Q: What surface of the bacterial protein Ppd6 does this nanobody cover?

The target sequence is MDLTDQRVVFTGTLQQMTRTQAIGLVHSLNGHCQSSVTSKTNFLVCGQYSKSLFDDSLYTKKEQTARDLIALGHEITILSEVEFYALISQQLKEWQRYL

The starting nanobody is QVQLQESGGGLVQAGGSLRLSCAASGGTLGRALAAWFRQAPGKAREFAAGIRPFTGATDYEDSVKGRFTISRDNAKNTMYLQMNSLKPEDTAVYYCAANLITAGVKLSEEEKYSYWGKGTQVTVSS

This is the structural model for those sequences.
Amino acid sequence: MDLTDQRVVFTGTLQQMTRTQAIGLVHSLNGHCQSSVTSKTNFLVCGQYSKSLFDDSLYTKKEQTARDLIALGHEITILSEVEFYALISQQLKEWQRYL
Amino acid sequence: QVQLQESGGGLVQAGGSLRLSCAASGGTLGRALAAWFRQAPGKAREFAAGIRPFTGATDYEDSVKGRFTISRDNAKNTMYLQMNSLKPEDTAVYYCAANLITAGVKLSEEEKYSYWGKGTQVTVSS
């Protein structure tokens, strides 16, 4: 299980890095980033999402789209930031094993 | 569509051990929240044990802590529940469940799980 050839979308604000850094990290691990969720998306990584006085939505638009696609039977995984880093750590560990 | 199939249930004497398996097809279990729920006769279905994708963080219902161990073998696309020191009150139908939405979801939230097996009977005699 790794990011190789996986399509990744980010939503919300990551605590440990910028969006640009996260995109670069996905690319370095042979994954692909998308700007929007599609039926081909494999992972949605959720950072922090702040509600406003005028928008009390439980989820971002990207997250809602992913949830709708999952309900239709698409295999999209919605991850926390911590789980994103755990996936990366696992992939780097596997790379280390093959050297 | 993810399909889940339990196996390994049966009759066992109190104090005994049993290992349940949940094999997944049509999807990747290693990407999901995965959990075991159980339903004793005449009772509501309740959380027993769960495991998060990637981090491997686990949670257990209090009455099974120290006796039950959940694990996952990603190469076999299979989740396990090792049940030791079994008691008559552990008698139930055991269901495996999975959820692809992991962010902001507790392992014990039964209503969040989208994929369910048909269950396997575990009977613990005194």

A: It covers a strand running from T77 to S80, the loop leading into it, and neighbouring helices that carry R67, I70, E83, A86 and L87. The target's M1 and F43 also lie in this patch. The nanobody's CDR3 pairs with the strand through backbone hydrogen bonds to I78, CDR2 meets the helix bearing E83, and CDR1 reaches M1 and E75. Numbering is sequential along each chain, with no antibody scheme applied. All structures and effects here come from computation, and none is measured in a lab.

Q: The first round makes T102M in the nanobody's CDR3. What happens?

A: It is predicted to be tolerated, ranking about level with the starting design, which remains the current lead. The threonine side chain hydrogen-bonds to the target's E83 and the backbone of I78. Methionine gives up those bonds but keeps the backbone pairing with I78 and rests against T77, L79 and E83. Its flexible chain may make up in packing for what it loses in polar contact.

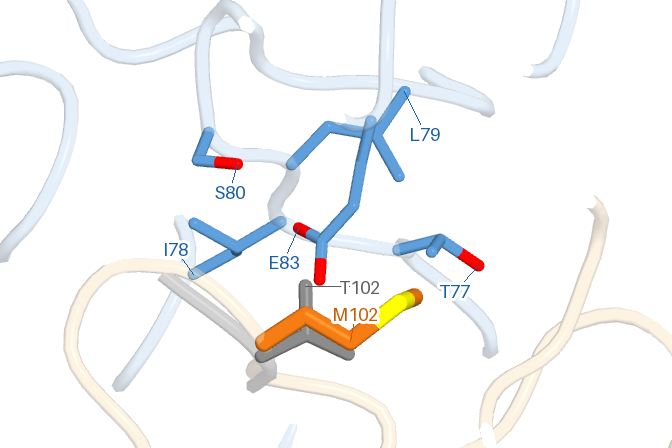
T102M beside target T77, I78, L79 and E83, with the old side chain gray, the new one orange and target residues blue. Dashes in these pictures mark polar contacts in a single prediction; some don't hold up in repeat predictions, and the text doesn't count them.

Q: What about F54N in CDR2?

A: This mutation is expected to hurt. Phenylalanine lies on a hydrophobic patch made of the target's M1, L79, A86 and L87. The asparagine variant has no reliable predicted placement, but a small polar amide would plausibly cover that patch poorly.

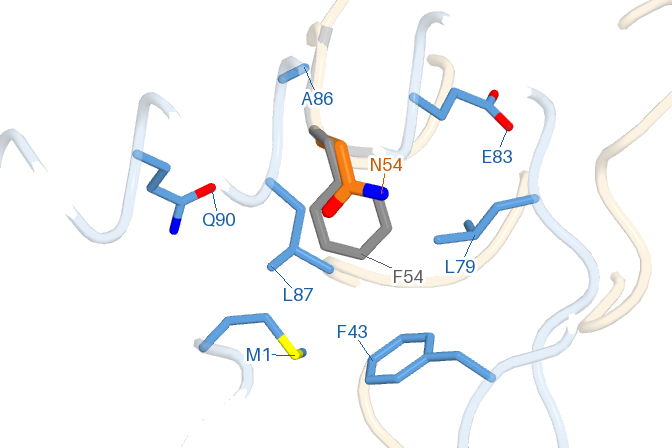
F54N laid onto the earlier design's pose, near target M1, L79, A86 and L87.

Q: And G30N in CDR1?

A: It ranks worse. The glycine has no consistent contact with the target, and the variant's position is uncertain, so contacts offer no explanation. The loop may need a backbone shape that glycine adopts more easily.

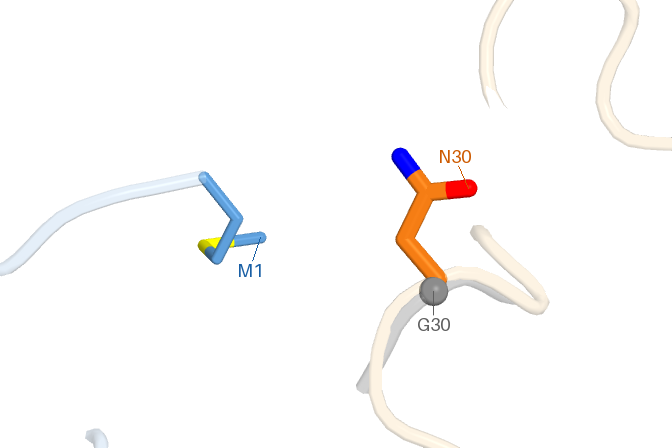
G30N shown with target M1.

Q: How does T102H fare?

A: Histidine is predicted to be harmful. It removes the hydroxyl that bonds to the target's I78 and E83, and no dependable arrangement of the complex emerges. Methionine also lacks that hydroxyl, so the likelier trouble is fitting a rigid ring beside the strand.

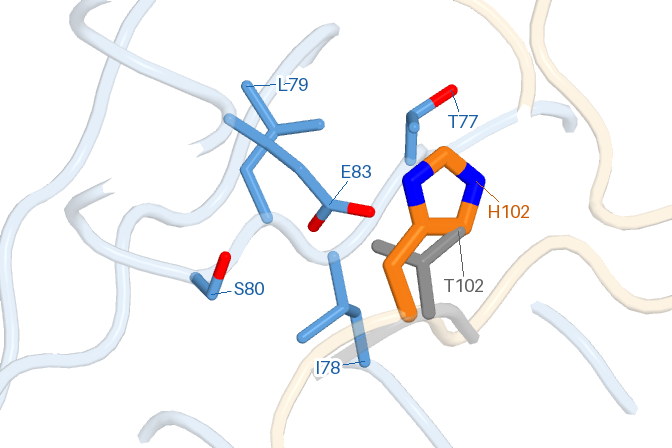
T102H next to target T77, I78, L79 and E83.

Q: What does T28I do in CDR1?

A: It is predicted to be strongly advantageous and becomes the current lead. Threonine touches the target's M1 and makes a backbone hydrogen bond to E75, whereas isoleucine has no persistent target contact. Nearby, the nanobody's R31 gains a salt bridge with target E75 while losing its hydrogen bond to Q6 and its contact with F43. The benefit may come indirectly from a repositioned loop, though these contacts do not clearly account for its size.

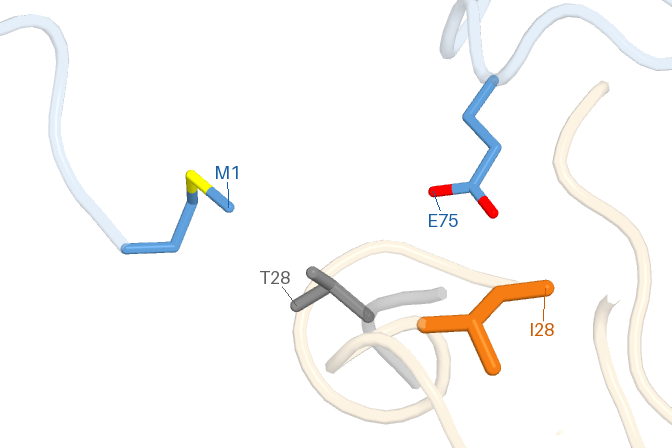
T28I shown with target M1 and E75.

Q: With I28 carried forward, what comes of L100H in CDR3?

A: It ranks worse than the current lead. Leucine sits against the target's E75 and pairs its backbone with I78. Histidine keeps both, and adds contact with I76 and a hydrogen bond to that residue's backbone. The contacts leave the decline unexplained, and show that an added hydrogen bond need not improve a design.

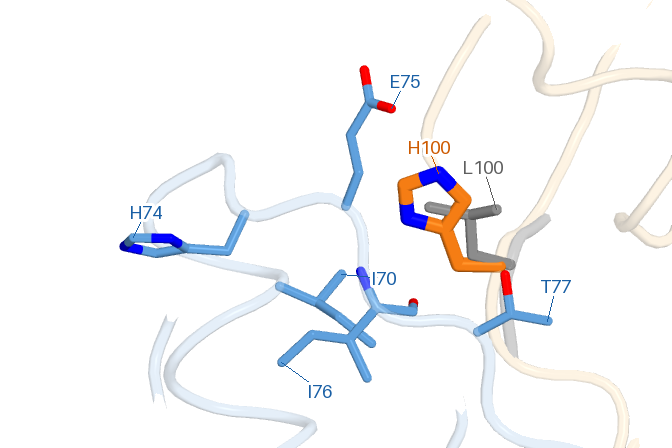
L100H near target I70, E75, I76 and T77.

Q: What is the effect of R52A in CDR2?

A: The mutation is predicted to be severely damaging. Arginine forms a salt bridge with the target's E83, which alanine cannot do. The nanobody settles in a different pose, with A52 against target D68, suggesting that the charge pair helps set its orientation.

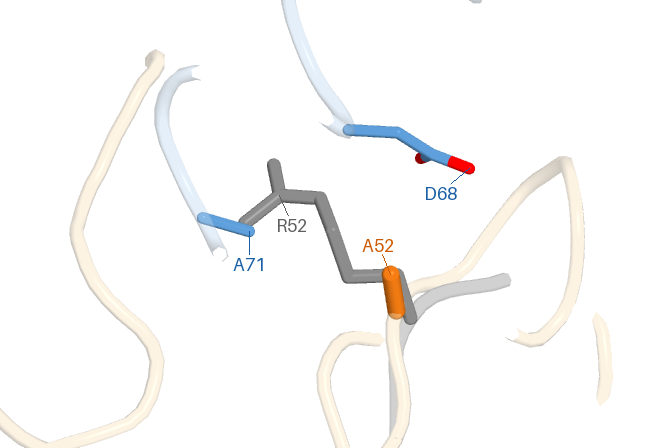
R52A near target D68 and A71, with the old binder laid onto the new pose.

Q: How about T102F?

A: Phenylalanine ranks far worse. The complex cannot be modelled with confidence once the ring replaces threonine and its side-chain bonds to target I78 and E83. As with histidine, a bulky, rigid group probably fits badly where CDR3 meets the strand.

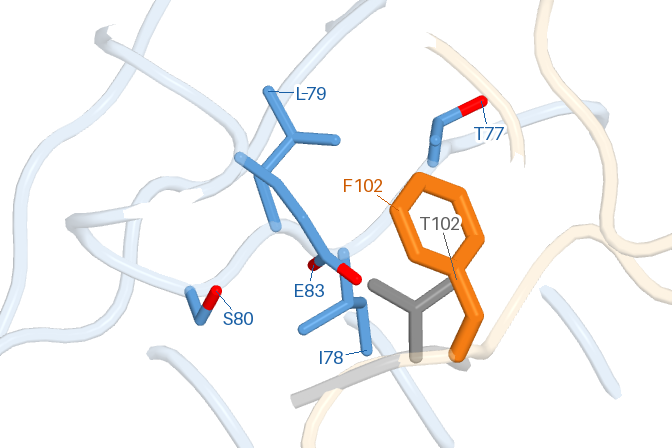
T102F beside target T77, I78, L79 and E83.

Q: And I101W, one position earlier in CDR3?

A: It is expected to hurt badly. Isoleucine nestles among the target's R67, I70 and I78. Tryptophan keeps R67 and I78, loses I70 and reaches out to Y59 and E63, while the nanobody's A103 gains contact with target I78. Despite its wider reach, the large flat ring may suit this spot less well than a compact aliphatic side chain.

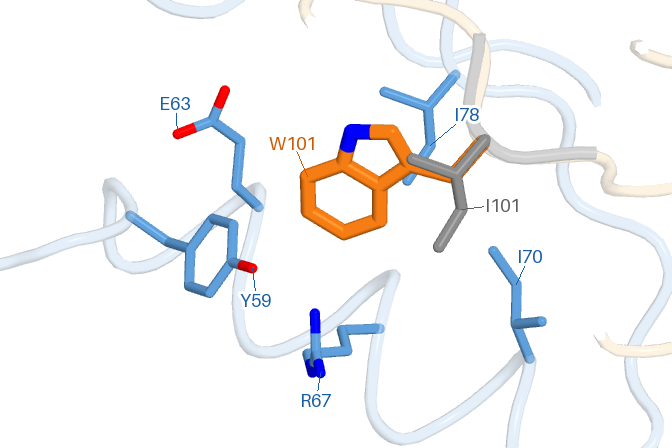
I101W among target Y59, E63, R67, I70 and I78.

Q: What happens with L100Y?

A: Tyrosine is predicted to be helpful, and the design with I28 and Y100 becomes the current lead. It retains leucine's contact with target E75 and backbone pairing with I78, and spreads onto I70, I76 and T77. The nanobody's R31 also shifts, trading its E75 salt bridge and T77 packing for hydrogen bonds to the target's N42 backbone and T77. The broad ring may help by covering both the loop and I70, which neither leucine nor histidine reaches.

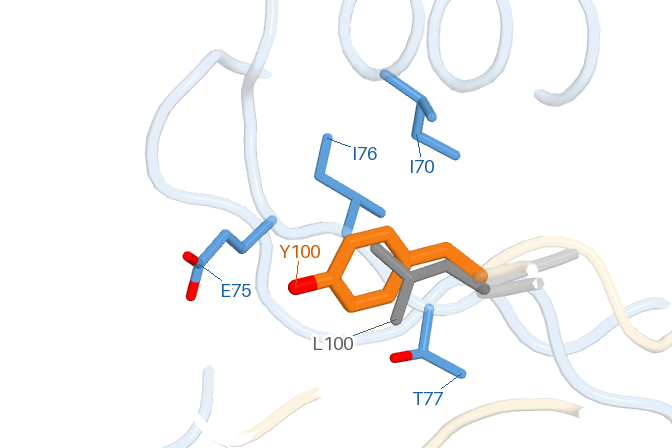
L100Y with target I70, E75, I76 and T77.

Q: On that background, what does T55R do in CDR2?

A: It ranks worse. In the current lead, threonine fits against the target helix at V82, E83 and A86, whereas arginine only grazes Q90, K93 and E94. The nanobody's framework residue N74 gains a hydrogen bond to target Q90, but its R31 loses bonds to N42 and T77, and its A103 leaves target C46. The long side chain seems unable to use threonine's close fit.

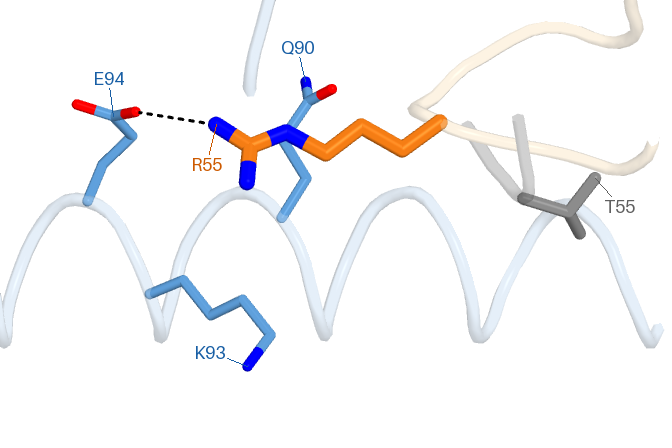
T55R near target Q90, K93 and E94, with the old binder laid onto the new pose.

Q: What about T55W?

A: This mutation is predicted to be damaging. Tryptophan gives up the contacts with target V82, E83 and A86 and merely brushes Q90, while the nanobody's neighbouring F54 loses touch with target F43. Since tryptophan is uncharged, size looks like the problem it shares with arginine.

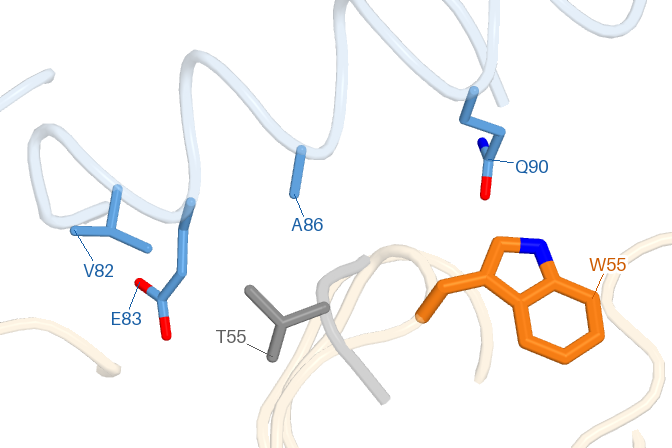
T55W shown with target V82, E83, A86 and Q90.

Q: How does R52L fare?

A: Leucine is predicted to be very harmful. It cannot form the salt bridge with target E83, and the variant finds no trustworthy pose. Together with the alanine result, this suggests that hydrophobic bulk is no substitute for arginine's charge and reach.

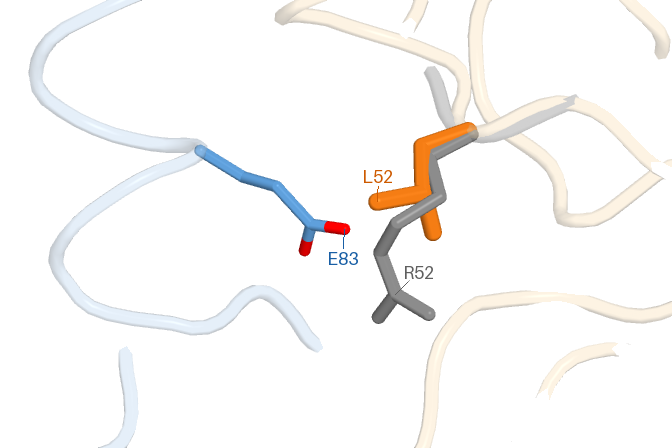
R52L laid onto the earlier design's pose, beside target E83.

Q: And F54Y?

A: It is predicted to be harmless, with no clear gain, so the current lead keeps F54. Tyrosine stays on the target's F43, L79, A86 and L87, and replaces packing on M1 with a hydrogen bond to its backbone. The nanobody's R31 regains the salt bridge to target E75 but drops hydrogen bonds to N42 and T77. Unlike asparagine, tyrosine preserves the aromatic ring, which appears to be what this patch needs.

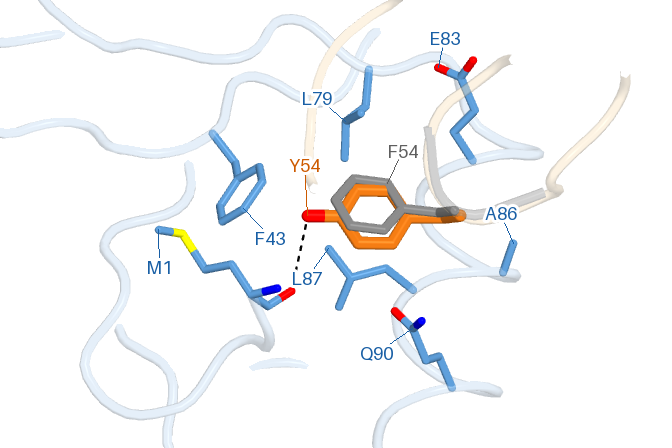
F54Y with target M1, F43, L79, A86 and L87.

Q: What comes of Y100R?

A: Arginine ranks worse than tyrosine. It keeps the backbone pairing with target I78 and still touches I70 and E75, but loses I76 and T77 and forms no salt bridge with E75. The nanobody's R31 also loses hydrogen bonds to target N42, E75 and T77. Reaching I70 is apparently not enough without the ring's wider coverage.

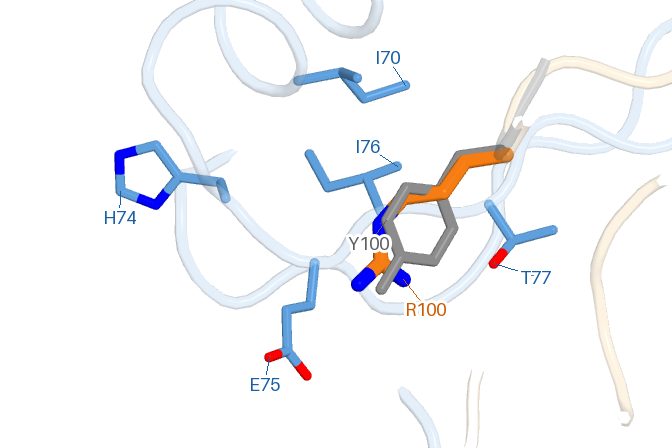
Y100R near target I70, E75, I76 and T77.

Q: What does T102L do?

A: It is expected to hurt. Leucine keeps the backbone pairing with target I78 and touches T77 and E83, but lacks both threonine's side-chain hydrogen bonds and methionine's contact with L79. CDR2 loosens too, with P53, F54 and T55 losing contact with target E83, F43 and V82, respectively. Leucine's branched end may be harder to accommodate than methionine's slender chain.

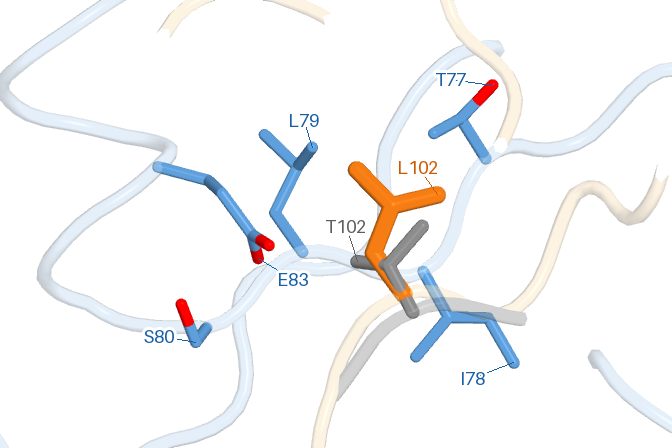
T102L beside target T77, I78, L79 and E83.

Q: And T55K?

A: Lysine is predicted to be harmful. It abandons threonine's seat on target V82, E83 and A86 and brings its positive charge close to the target's K93. The nanobody's R31 again loses hydrogen bonds to target N42 and T77. Repulsion may add to the cost, but the loss of a short, close-fitting side chain is common to all the replacements here.

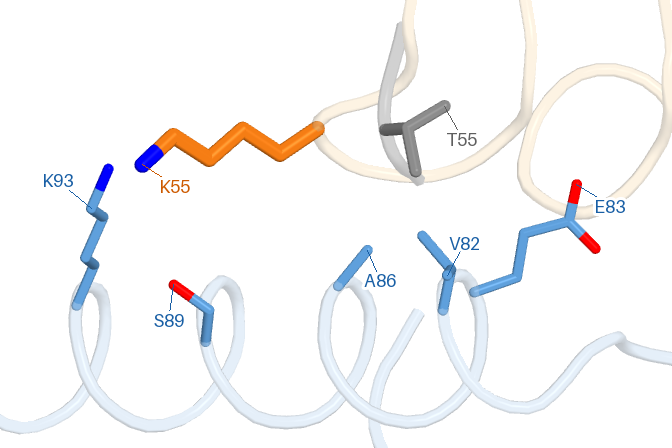
T55K shown with target V82, E83, A86 and K93.

Q: Which design comes out best overall?

A: The one carrying T28I/L100Y. It ranks far better than the start, though its predicted interface is only moderately confident.

Its sequence is QVQLQESGGGLVQAGGSLRLSCAASGGILGRALAAWFRQAPGKAREFAAGIRPFTGATDYEDSVKGRFTISRDNAKNTMYLQMNSLKPEDTAVYYCAANYITAGVKLSEEEKYSYWGKGTQVTVSS

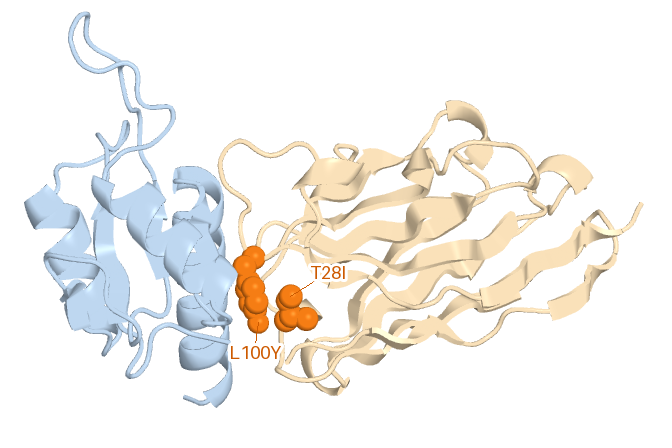
The whole final complex, with the target pale blue, the nanobody pale orange and the side chains at 28 and 100 as orange spheres.

Q: What does this target want from a binder?

A: The predictions favor a CDR3 whose backbone pairs with target I78 through positions 100, 102 and 103. Position 100 does best with tyrosine spread over target I70 and E75 to T77, and less well with leucine, histidine or arginine. Position 101 prefers compact isoleucine to tryptophan. At 102, threonine supplies hydrogen bonds to target I78 and E83, and methionine is tolerated, but rings and leucine are best avoided.

In CDR2, they favor arginine at 52 to pair with target E83, phenylalanine or tyrosine at 54 on the hydrophobic patch around L79, A86 and L87, and a short side chain such as threonine at 55 against the helix. In CDR1, they favor isoleucine at 28 and glycine at 30, possibly for loop shape, beside an R31 that hydrogen-bonds to target N42, E75 and T77. The changes to avoid are removing the charge at 52, losing the ring at 54, and putting long or bulky side chains at 55.